# Antibody Fv variants against DksA

The target is the RNA polymerase-binding transcription factor DksA from Halomonadaceae.

Target sequence: MADRKQELEALREELVARLDRYQAHREQKGAPLDKDTEDASTETVNDEVIQALQQEAEDELRQVLHALKRLAAGEGDACEQCGEPIGDARLRALPYTTHCRRCAERL

Starting heavy chain (HC) and light chain (LC), each numbered sequentially: VH: QVELVQSGAEVKKPGESLKISCKGSGYTFTDRDIGWVRQAPGKGLEWMGEIDPDDSETEYSPSFQGQVTISADKSISTAYLQWSSLKASDTAMYYCARKFQFLPFFDYWGQGTLVTVSS VL: DIALTQPASVSGSPGQSITISCTGTSSDIEYFEGVSWYQQHPGKAPKLMIYEYRFRASGVSNRFSGSKSGNTASLTISGLQAEDEADYYCSSSTYVDDILVFGGGTKLTVL

The predicted pose of the binder on its target:
């Protein structure tokens, strides 16, 4: 748990930088896509693919920010729905989840 | 070629109304919030508030709540800042700025609109 | 509400490195949504230099870098040049109330 905030902040920074590159590409600022990311390996992608990747990154970023907001409010790694602890394995696989496995499956 | 172009400088008297504008181009205007930032002569930057131009949802700094109105007309890609009754203390440079997505920083700024309120 | 504290002024000679600090109140920076830095030359609009503590905005020289440590974000300008003389503002928001704030600004003088 102690490093979860740092992991979420690192994810936020990566996602924001990735979104900045997608935005620059779509607005024709001339910024190349980064070769060190999955998206950089697809430098021949068309505008529809870039829009889909951008939407996926935005959705992930919203989840990361929501998890950070809950941490800031003292709601840590408790399930947003039932209040039970979210398991360590689930938090490692989905660092920004706010629901335990049981509640996530029933939504 | 993202660009925010603001309306020209204004000289007003206390008690007059004013509406200044910020027109966005080079991007889909409704995709990004527009913020307004005040800078009194010789002073720092103050965030006044912002608007989502797609649904007109607004947010105001507590320091400016009730003192100005932020609005937008998405059909002409324009955001507005408006006073119903100007005060001398409203003399300042006013900037519009585009937010990067839903995140709290501004990637593009307008050139500024100088508003001078004097008797 | 959050507050961001910057030194009122810093100075350096051409070719040197300087650092401008941006410090939140001790209880509040943990709730910040990253720190951005803006450069403003006299009579001009601010320009985004750094976002998310450390990433350079498009077109910004690699002489500008940002970092954070504890409750403080820092902007470092290496190889100082005369055109770097400007006012510099940090800015952030909290995860809780989405109120955006600017630091008080730092005047950089190049001697």
């Amino acid at each position: 748990m102690a490093d979860r905030k740092q992991e979420l902040e690192a994810l936020r920074e990566e996602l924001v930088a990735r979104l900045d590159r997608y935005q620059a590409h779509r607005e024709q600022k001339g910024a190349p896509l980064d070769k060190d990311t999955e998206d950089a390996s697809t430098e021949t992608v068309n505008d529809e693919v870039i829009q889909a990747l951008q939407q996926e990154a935005e959705d992930e970023l919203r989840q990361v920010l929501h998890a950070l907001k809950r941490l800031a409010a003292g709601e840590g790694d408790a399930c947003e729905q039932c209040g039970e602890p979210i398991g360590d394995a689930r938090l490692r696989a989905l660092p920004y989840t706010t629901h335990c496995r049981r509640c996530a499956e029933r939504l | 070629q993202v660009e925010l172009v603001q309306s020209g400088a204004e000289v007003k008297k206390p008690g007059e109304s004013l509406k200044i504008s910020c027109k966005g181009s080079g991007y889909t205007f409704t995709d990004r919030d527009i913020g307004w930032v005040r800078q009194a002569p010789g002073k720092g930057l103050e965030w006044m508030g912002e608007i989502d131009p797609d649904d007109s949802e607004t947010e105001y700094s507590p320091s400016f709540q009730g003192q100005v109105t932020i609005s937008a007309d998405k059909s002409i890609s324009t955001a507005y800042l408006q006073w119903s009754s100007l005060k001398a203390s409203d003399t300042a440079m006013y900037y519009c700025a585009r937010k990067f997505q839903f995140l709290p920083f501004f990637d593009y700024w307008g050139q500024g609109t100088l508003v001078t309120v004097s008797s | 509400d959050i507050a961001l504290t910057q030194p009122a002024s810093v100075s350096g000679s051409p070719g040197q490195s300087i650092t401008i600090s941006c410090t939140g109140t001790s209880s509040d920076i943990e709730y910040f949504e990253g720190v951005s830095w803006y450069q403003q030359h006299p009579g001009k609009a601010p320009k985004l230099m750094i976002y998310e503590y450390r990433f350079r905005a498009s077109g910004v020289s690699n002489r500008f870098s940002g970092s954070k440590s504890g409750n403080t974000a820092s902007l470092t300008i290496s190889g100082l040049q005369a055109e770097d003389e400007a006012d510099y503002y940090c800015s952030s928001s909290t995860y809780v109330d989405d109120i955006l704030v600017f630091g008080g600004g730092t005047k950089l003088t190049v001697l």

All structures and effects on binding described here are computed predictions, not laboratory measurements.

## LC Y to T at position 51

Predicted binding is essentially unchanged by this framework swap. LC Y51 lies against target V16 and D20 and hydrogen-bonds to D20, whereas the smaller threonine only grazes V16. HC F100 also loses contact with target V16. The contacts do not explain why these losses are tolerated. The starting design remains the reference, the best design so far and the basis for the next variant.

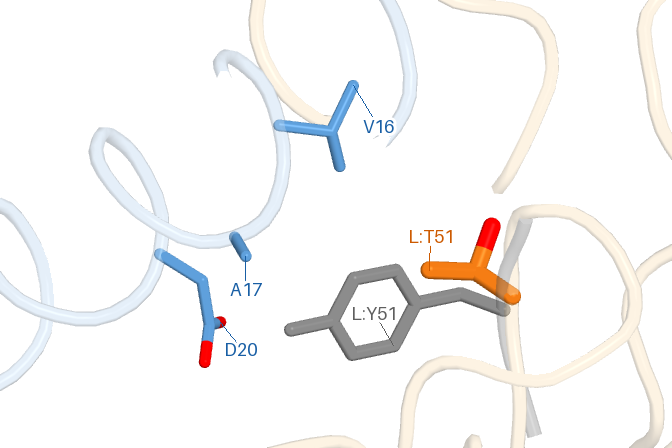
LC Y to T at position 51, with the old side chain gray, the new one orange and target V16, A17 and D20 blue. Throughout, dashed lines are the polar contacts of just the one model drawn; a bond that most other predictions lack is treated as absent in the text.

## LC V to L at position 96

Predicted affinity increases with leucine, and this variant becomes the reference. In CDR-L3, valine hardly reaches target A72, while leucine rests against both A72 and A73. The extra carbon probably lets it cover this small nonpolar patch of helix.

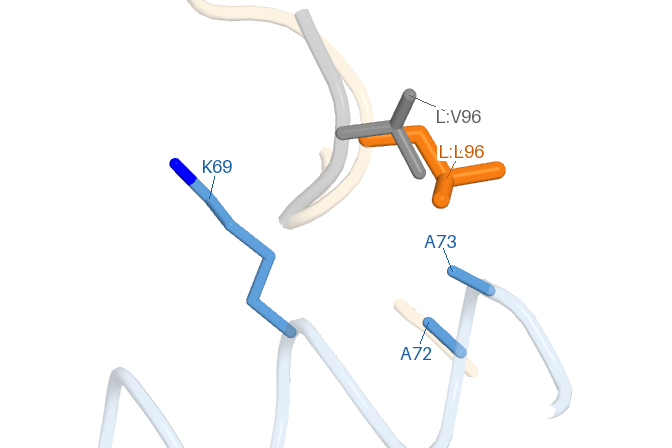
LC V to L at position 96, beside target K69, A72 and A73.

## HC L to I at position 103

This CDR-H3 swap is predicted to be helpful and is carried forward. Leucine contacts target V16 and L61, while isoleucine contacts R12, V16 and L65. Nearby, HC F102 gains target L19, and HC Q101 loses its packing against target E58. The two side chains are equal in size, so the benefit may come from branching closer to the backbone.

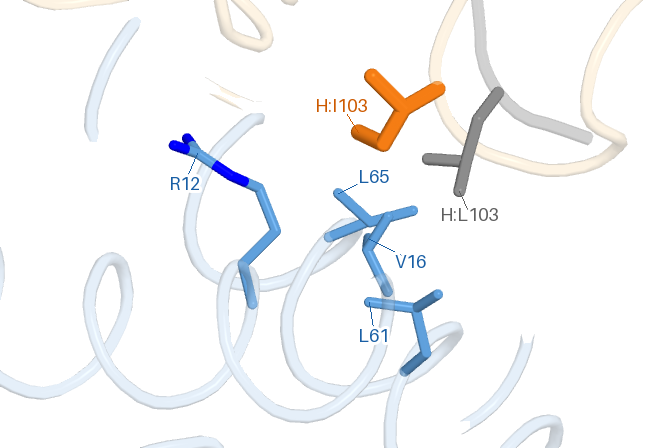
HC L to I at position 103, among target R12, V16, L61 and L65.

## HC R to A at position 32 and HC Y to T at position 108

Predicted binding is greatly reduced, and neither swap is kept. In the reference, HC R32 and HC Y108 only brush target Q23 and E27, respectively. The variant cannot be placed reliably on the target. Such light contacts do not explain so large a loss, and either shortened side chain could be responsible.

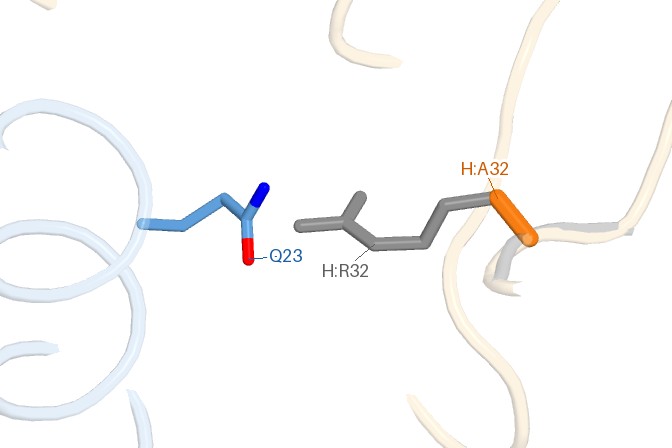
HC R to A at position 32, overlaid on the reference pose near target Q23.

## HC E to D at position 57 and LC G to P at position 34

The pair is predicted to be harmless but brings no clear gain, so the reference stands. Neither acid at HC 57 makes steady contact with the target. LC P34 presses against target R12, which glycine only skims, and LC E33 gains a salt bridge to that arginine. Losses elsewhere, including HC F102 with target L19 and LC Y95 with target K69, may offset these gains.

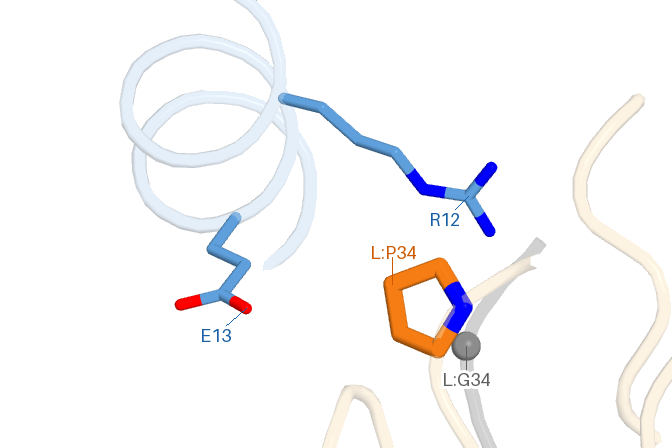
LC G to P at position 34, beside target R12 and E13.

## HC F to W at position 102

With tryptophan, predicted affinity decreases sharply, and phenylalanine stays. HC F102 nestles among target L19, E58, L61, R62 and L65, whereas the variant has no dependable modelled position. The larger double ring probably does not fit this leucine-lined site.

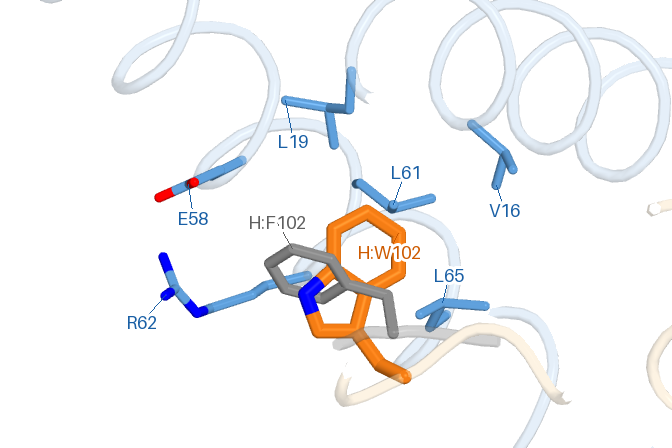
HC F to W at position 102, overlaid on the reference pose among target L19, L61, R62 and L65.

## HC Q to L at position 101 and LC Y to N at position 31

The predicted effect is positive, and both swaps enter the reference. HC Q101 has only marginal contact with target E58 and R62, while leucine settles against L19 and E58. LC N31 gives up the tyrosine's packing with target K5, L71 and A72, keeping a faint touch on A72. HC D107 also gains a hydrogen bond to target Q23. Nonpolar contact with target L19 is a plausible benefit, but neither swap is tested alone.

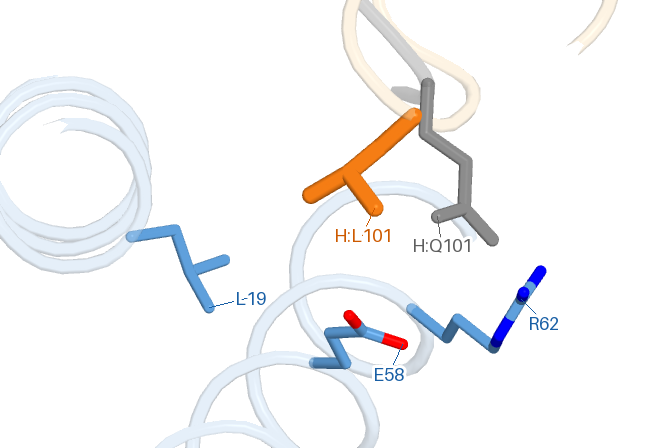
HC Q to L at position 101, near target L19, E58 and R62.

## HC R to H at position 32 and LC E to G at position 30

Together these swaps are predicted to be very harmful, and both are dropped. In the reference, HC R32 hydrogen-bonds to target Q23, and the backbone of LC E30 bonds to target K5. No reliable complex emerges for the variant. Histidine may be too short to replace arginine, which would fit the earlier loss with alanine, although both variants carry a second swap.

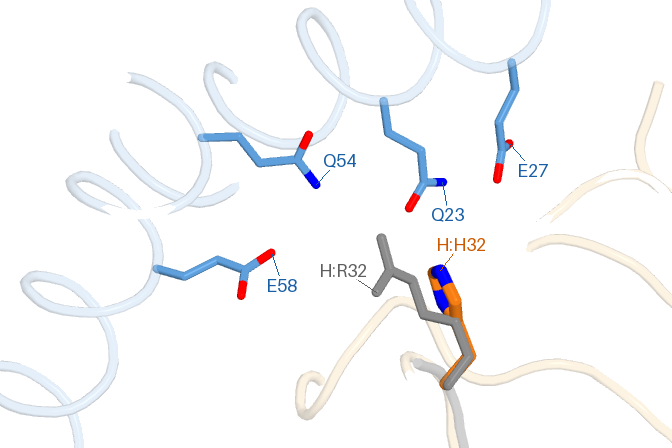
HC R to H at position 32, overlaid on the reference pose near target Q23, E27, Q54 and E58.

## HC F to Y at position 102

Predicted binding is reduced, so the reference keeps phenylalanine. Tyrosine still lies against target L61 and L65 but trades packing with R62 for a hydrogen bond, and HC I103 loses target L61. Taken with the tryptophan result, this suggests a site with little tolerance for added bulk or polarity.

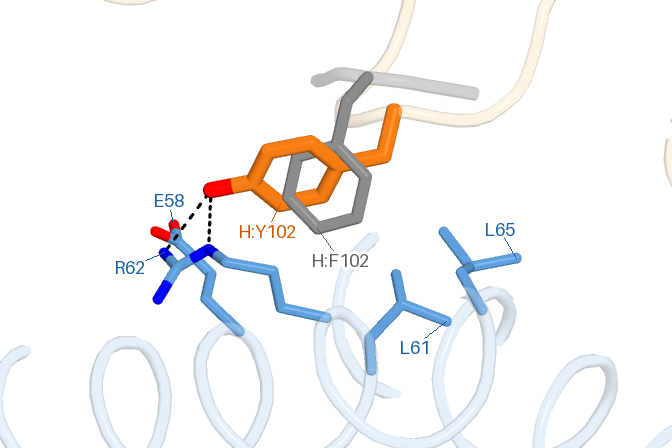
HC F to Y at position 102, among target E58, L61, R62 and L65.

## LC F to P at position 32

Proline here has a negative predicted effect and is not retained. LC F32 makes only glancing contact with target E9, while the variant gains a backbone hydrogen bond to target R12. These contacts do not account for the decline. Losing the aromatic ring or restricting the backbone may disturb CDR-L1.

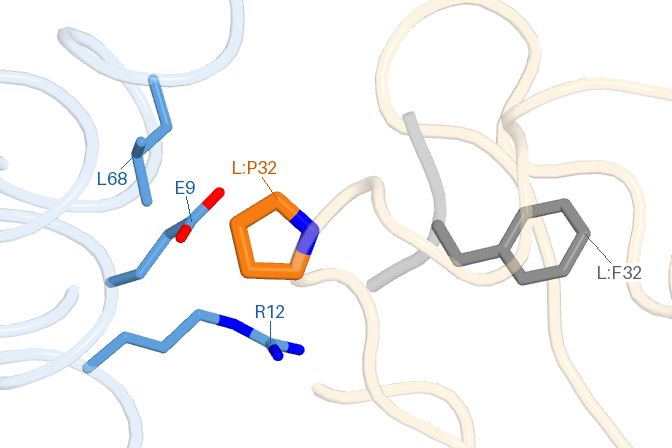
LC F to P at position 32, with the reference overlaid on the new pose near target E9, R12 and L68.

## LC E to K at position 30 and LC S to N at position 58

Predicted affinity holds about level, and the reference is not replaced. LC 30 loses its backbone hydrogen bond to target K5, while either residue at LC 58 only grazes target Q28. Tolerance of a charge reversal suggests that the acid at LC 30 contributes little.

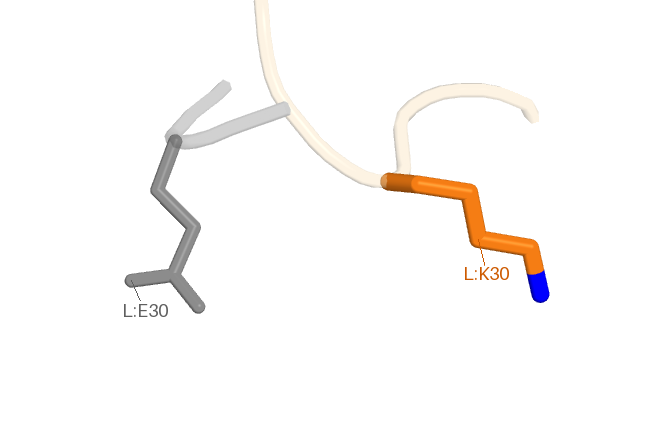
LC E to K at position 30, with the reference overlaid on the new pose and no target residue close enough to draw.

## LC I to V at position 29 and LC G to P at position 34

Predicted binding is improved, making this variant the reference. LC 29 has no steady target contact before or after. Proline again fits against target R12 more fully than glycine, and LC E33 again forms a salt bridge with R12. LC E52 also no longer sits close to the like charge of target E13. Because proline gives no net gain with a different partner swap on an earlier reference, its value may depend on context.

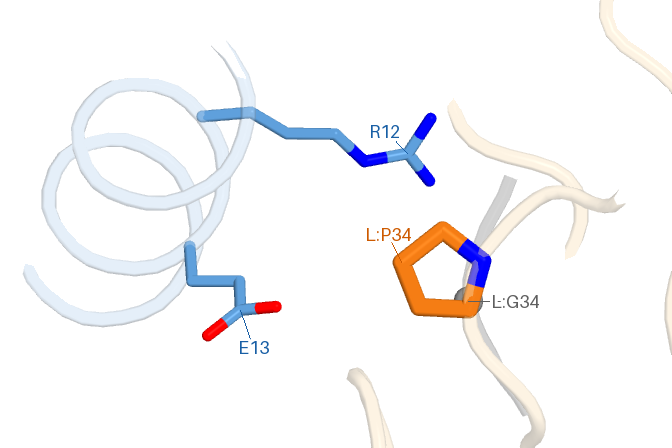
LC G to P at position 34, next to target R12 and E13.

## LC Y to G at position 51

Removing this side chain is predicted to be harmful, and tyrosine stays. LC Y51 covers target V16, A17 and D20 and hydrogen-bonds to D20, while glycine makes no lasting contact. LC F55 exchanges contact with target E13 for D20. The tolerated threonine may preserve some bulk or backbone stability that glycine lacks, though it is tested on a different reference.

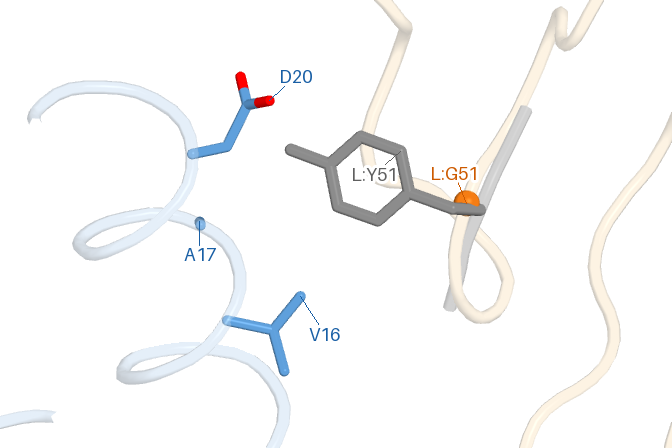
LC Y to G at position 51, facing target V16, A17 and D20.

## LC Y to W at position 51

Predicted affinity decreases with the larger ring, which is not adopted. Tryptophan keeps the packing against target V16, A17 and D20 but loses the hydrogen bond. Threonine also loses that bond without a clear penalty, so the cost may lie elsewhere: here LC Y95 loses both its bond to target R12 and its contact with K69.

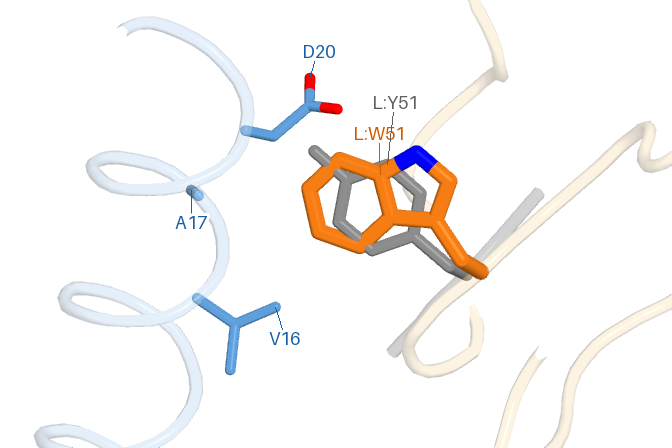
LC Y to W at position 51, facing target V16, A17 and D20.

## HC F to Y at position 102 and LC E to G at position 30

The combined predicted effect is negative, leaving the reference in place. HC Y102 keeps contact with target L61, R62 and L65 and adds a hydrogen bond to the backbone of target E58, while LC Y95 loses target K69. LC G30 preserves the backbone bond to target K5. The decline resembles that with tyrosine alone, which suggests that glycine costs little and points to HC H32 in the earlier, larger loss involving LC G30.

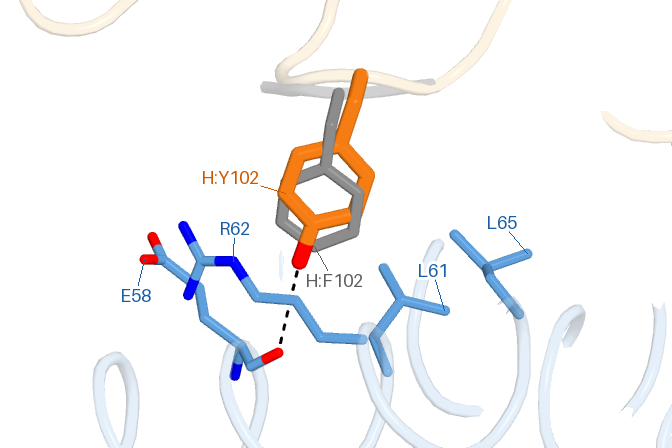
HC F to Y at position 102, beside target E58, L61, R62 and L65.

## LC E to L at position 52 and LC Y to H at position 95

Predicted binding is severely reduced, and the pair is discarded. In the reference, LC E52 forms a salt bridge with target R12 and touches V16, while LC Y95 hydrogen-bonds to R12 and leans on target L68 and K69. The variant's placement is too uncertain to assign contacts. Replacing two partners of target R12 at once is a likely cause, but their shares cannot be separated.

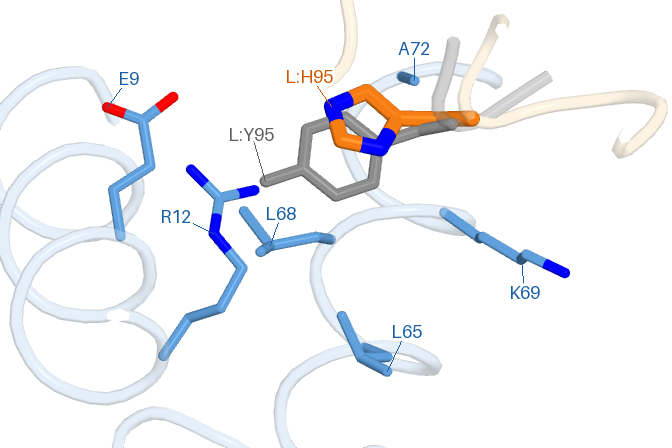
LC Y to H at position 95, near target R12, L68 and K69.

## LC S to E at position 58 and LC Y to R at position 95

The predicted effect is strongly negative, so the reference stands. The binder shifts on the target, and LC R95 lies near the like charge of target R21 instead of engaging R12, L68 and K69. LC 58 loses its slight contact with target Q28, and the hydrogen bonds to target Q23 and K5 disappear. Arginine probably suits the positive surroundings of LC 95 poorly, although that swap is not isolated.

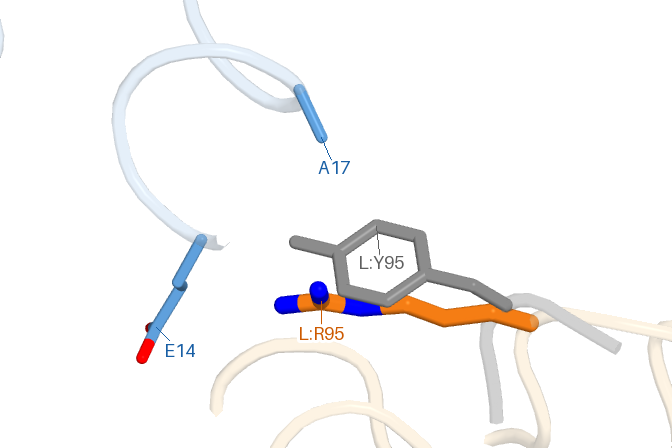
LC Y to R at position 95, with the reference overlaid on the new pose near target E14 and A17.

## The final design and what the target favors

The best design combines HC Q to L at position 101 and L to I at 103 with LC I to V at 29, Y to N at 31, G to P at 34 and V to L at 96. Its predicted binding is greatly improved over the start, and its interface is modelled with confidence.

Final sequence: VH: QVELVQSGAEVKKPGESLKISCKGSGYTFTDRDIGWVRQAPGKGLEWMGEIDPDDSETEYSPSFQGQVTISADKSISTAYLQWSSLKASDTAMYYCARKFLFIPFFDYWGQGTLVTVSS VL: DIALTQPASVSGSPGQSITISCTGTSSDVENFEPVSWYQQHPGKAPKLMIYEYRFRASGVSNRFSGSKSGNTASLTISGLQAEDEADYYCSSSTYLDDILVFGGGTKLTVL

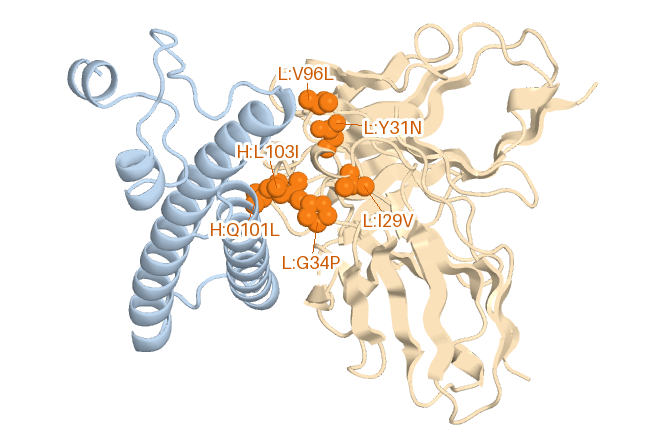
The final complex, with the target pale blue, the binder pale orange and side chains that differ from the start as orange spheres.

The predictions favor a nonpolar CDR-H3 against the helical patch of target V16, L19, L61 and L65, supplied by HC F100, L101, F102, I103 and F105. Shape appears to matter: isoleucine outranks leucine at HC 103, and leucine outranks valine at LC 96, beside target A72 and A73.

Around this core, the favored design surrounds target R12 with the acids LC E33 and E52, the hydrogen-bonding LC Y95 and the ring of LC P34. HC R98 and LC R54 pair with target E27 and E13, respectively, while HC R32 and D107 hydrogen-bond to target Q23.

The predictions disfavor larger or more polar rings at HC 102, glycine or tryptophan at LC 51, and proline at LC 32. They also argue against replacing HC R32, LC E52 or LC Y95, although that evidence comes only from paired swaps.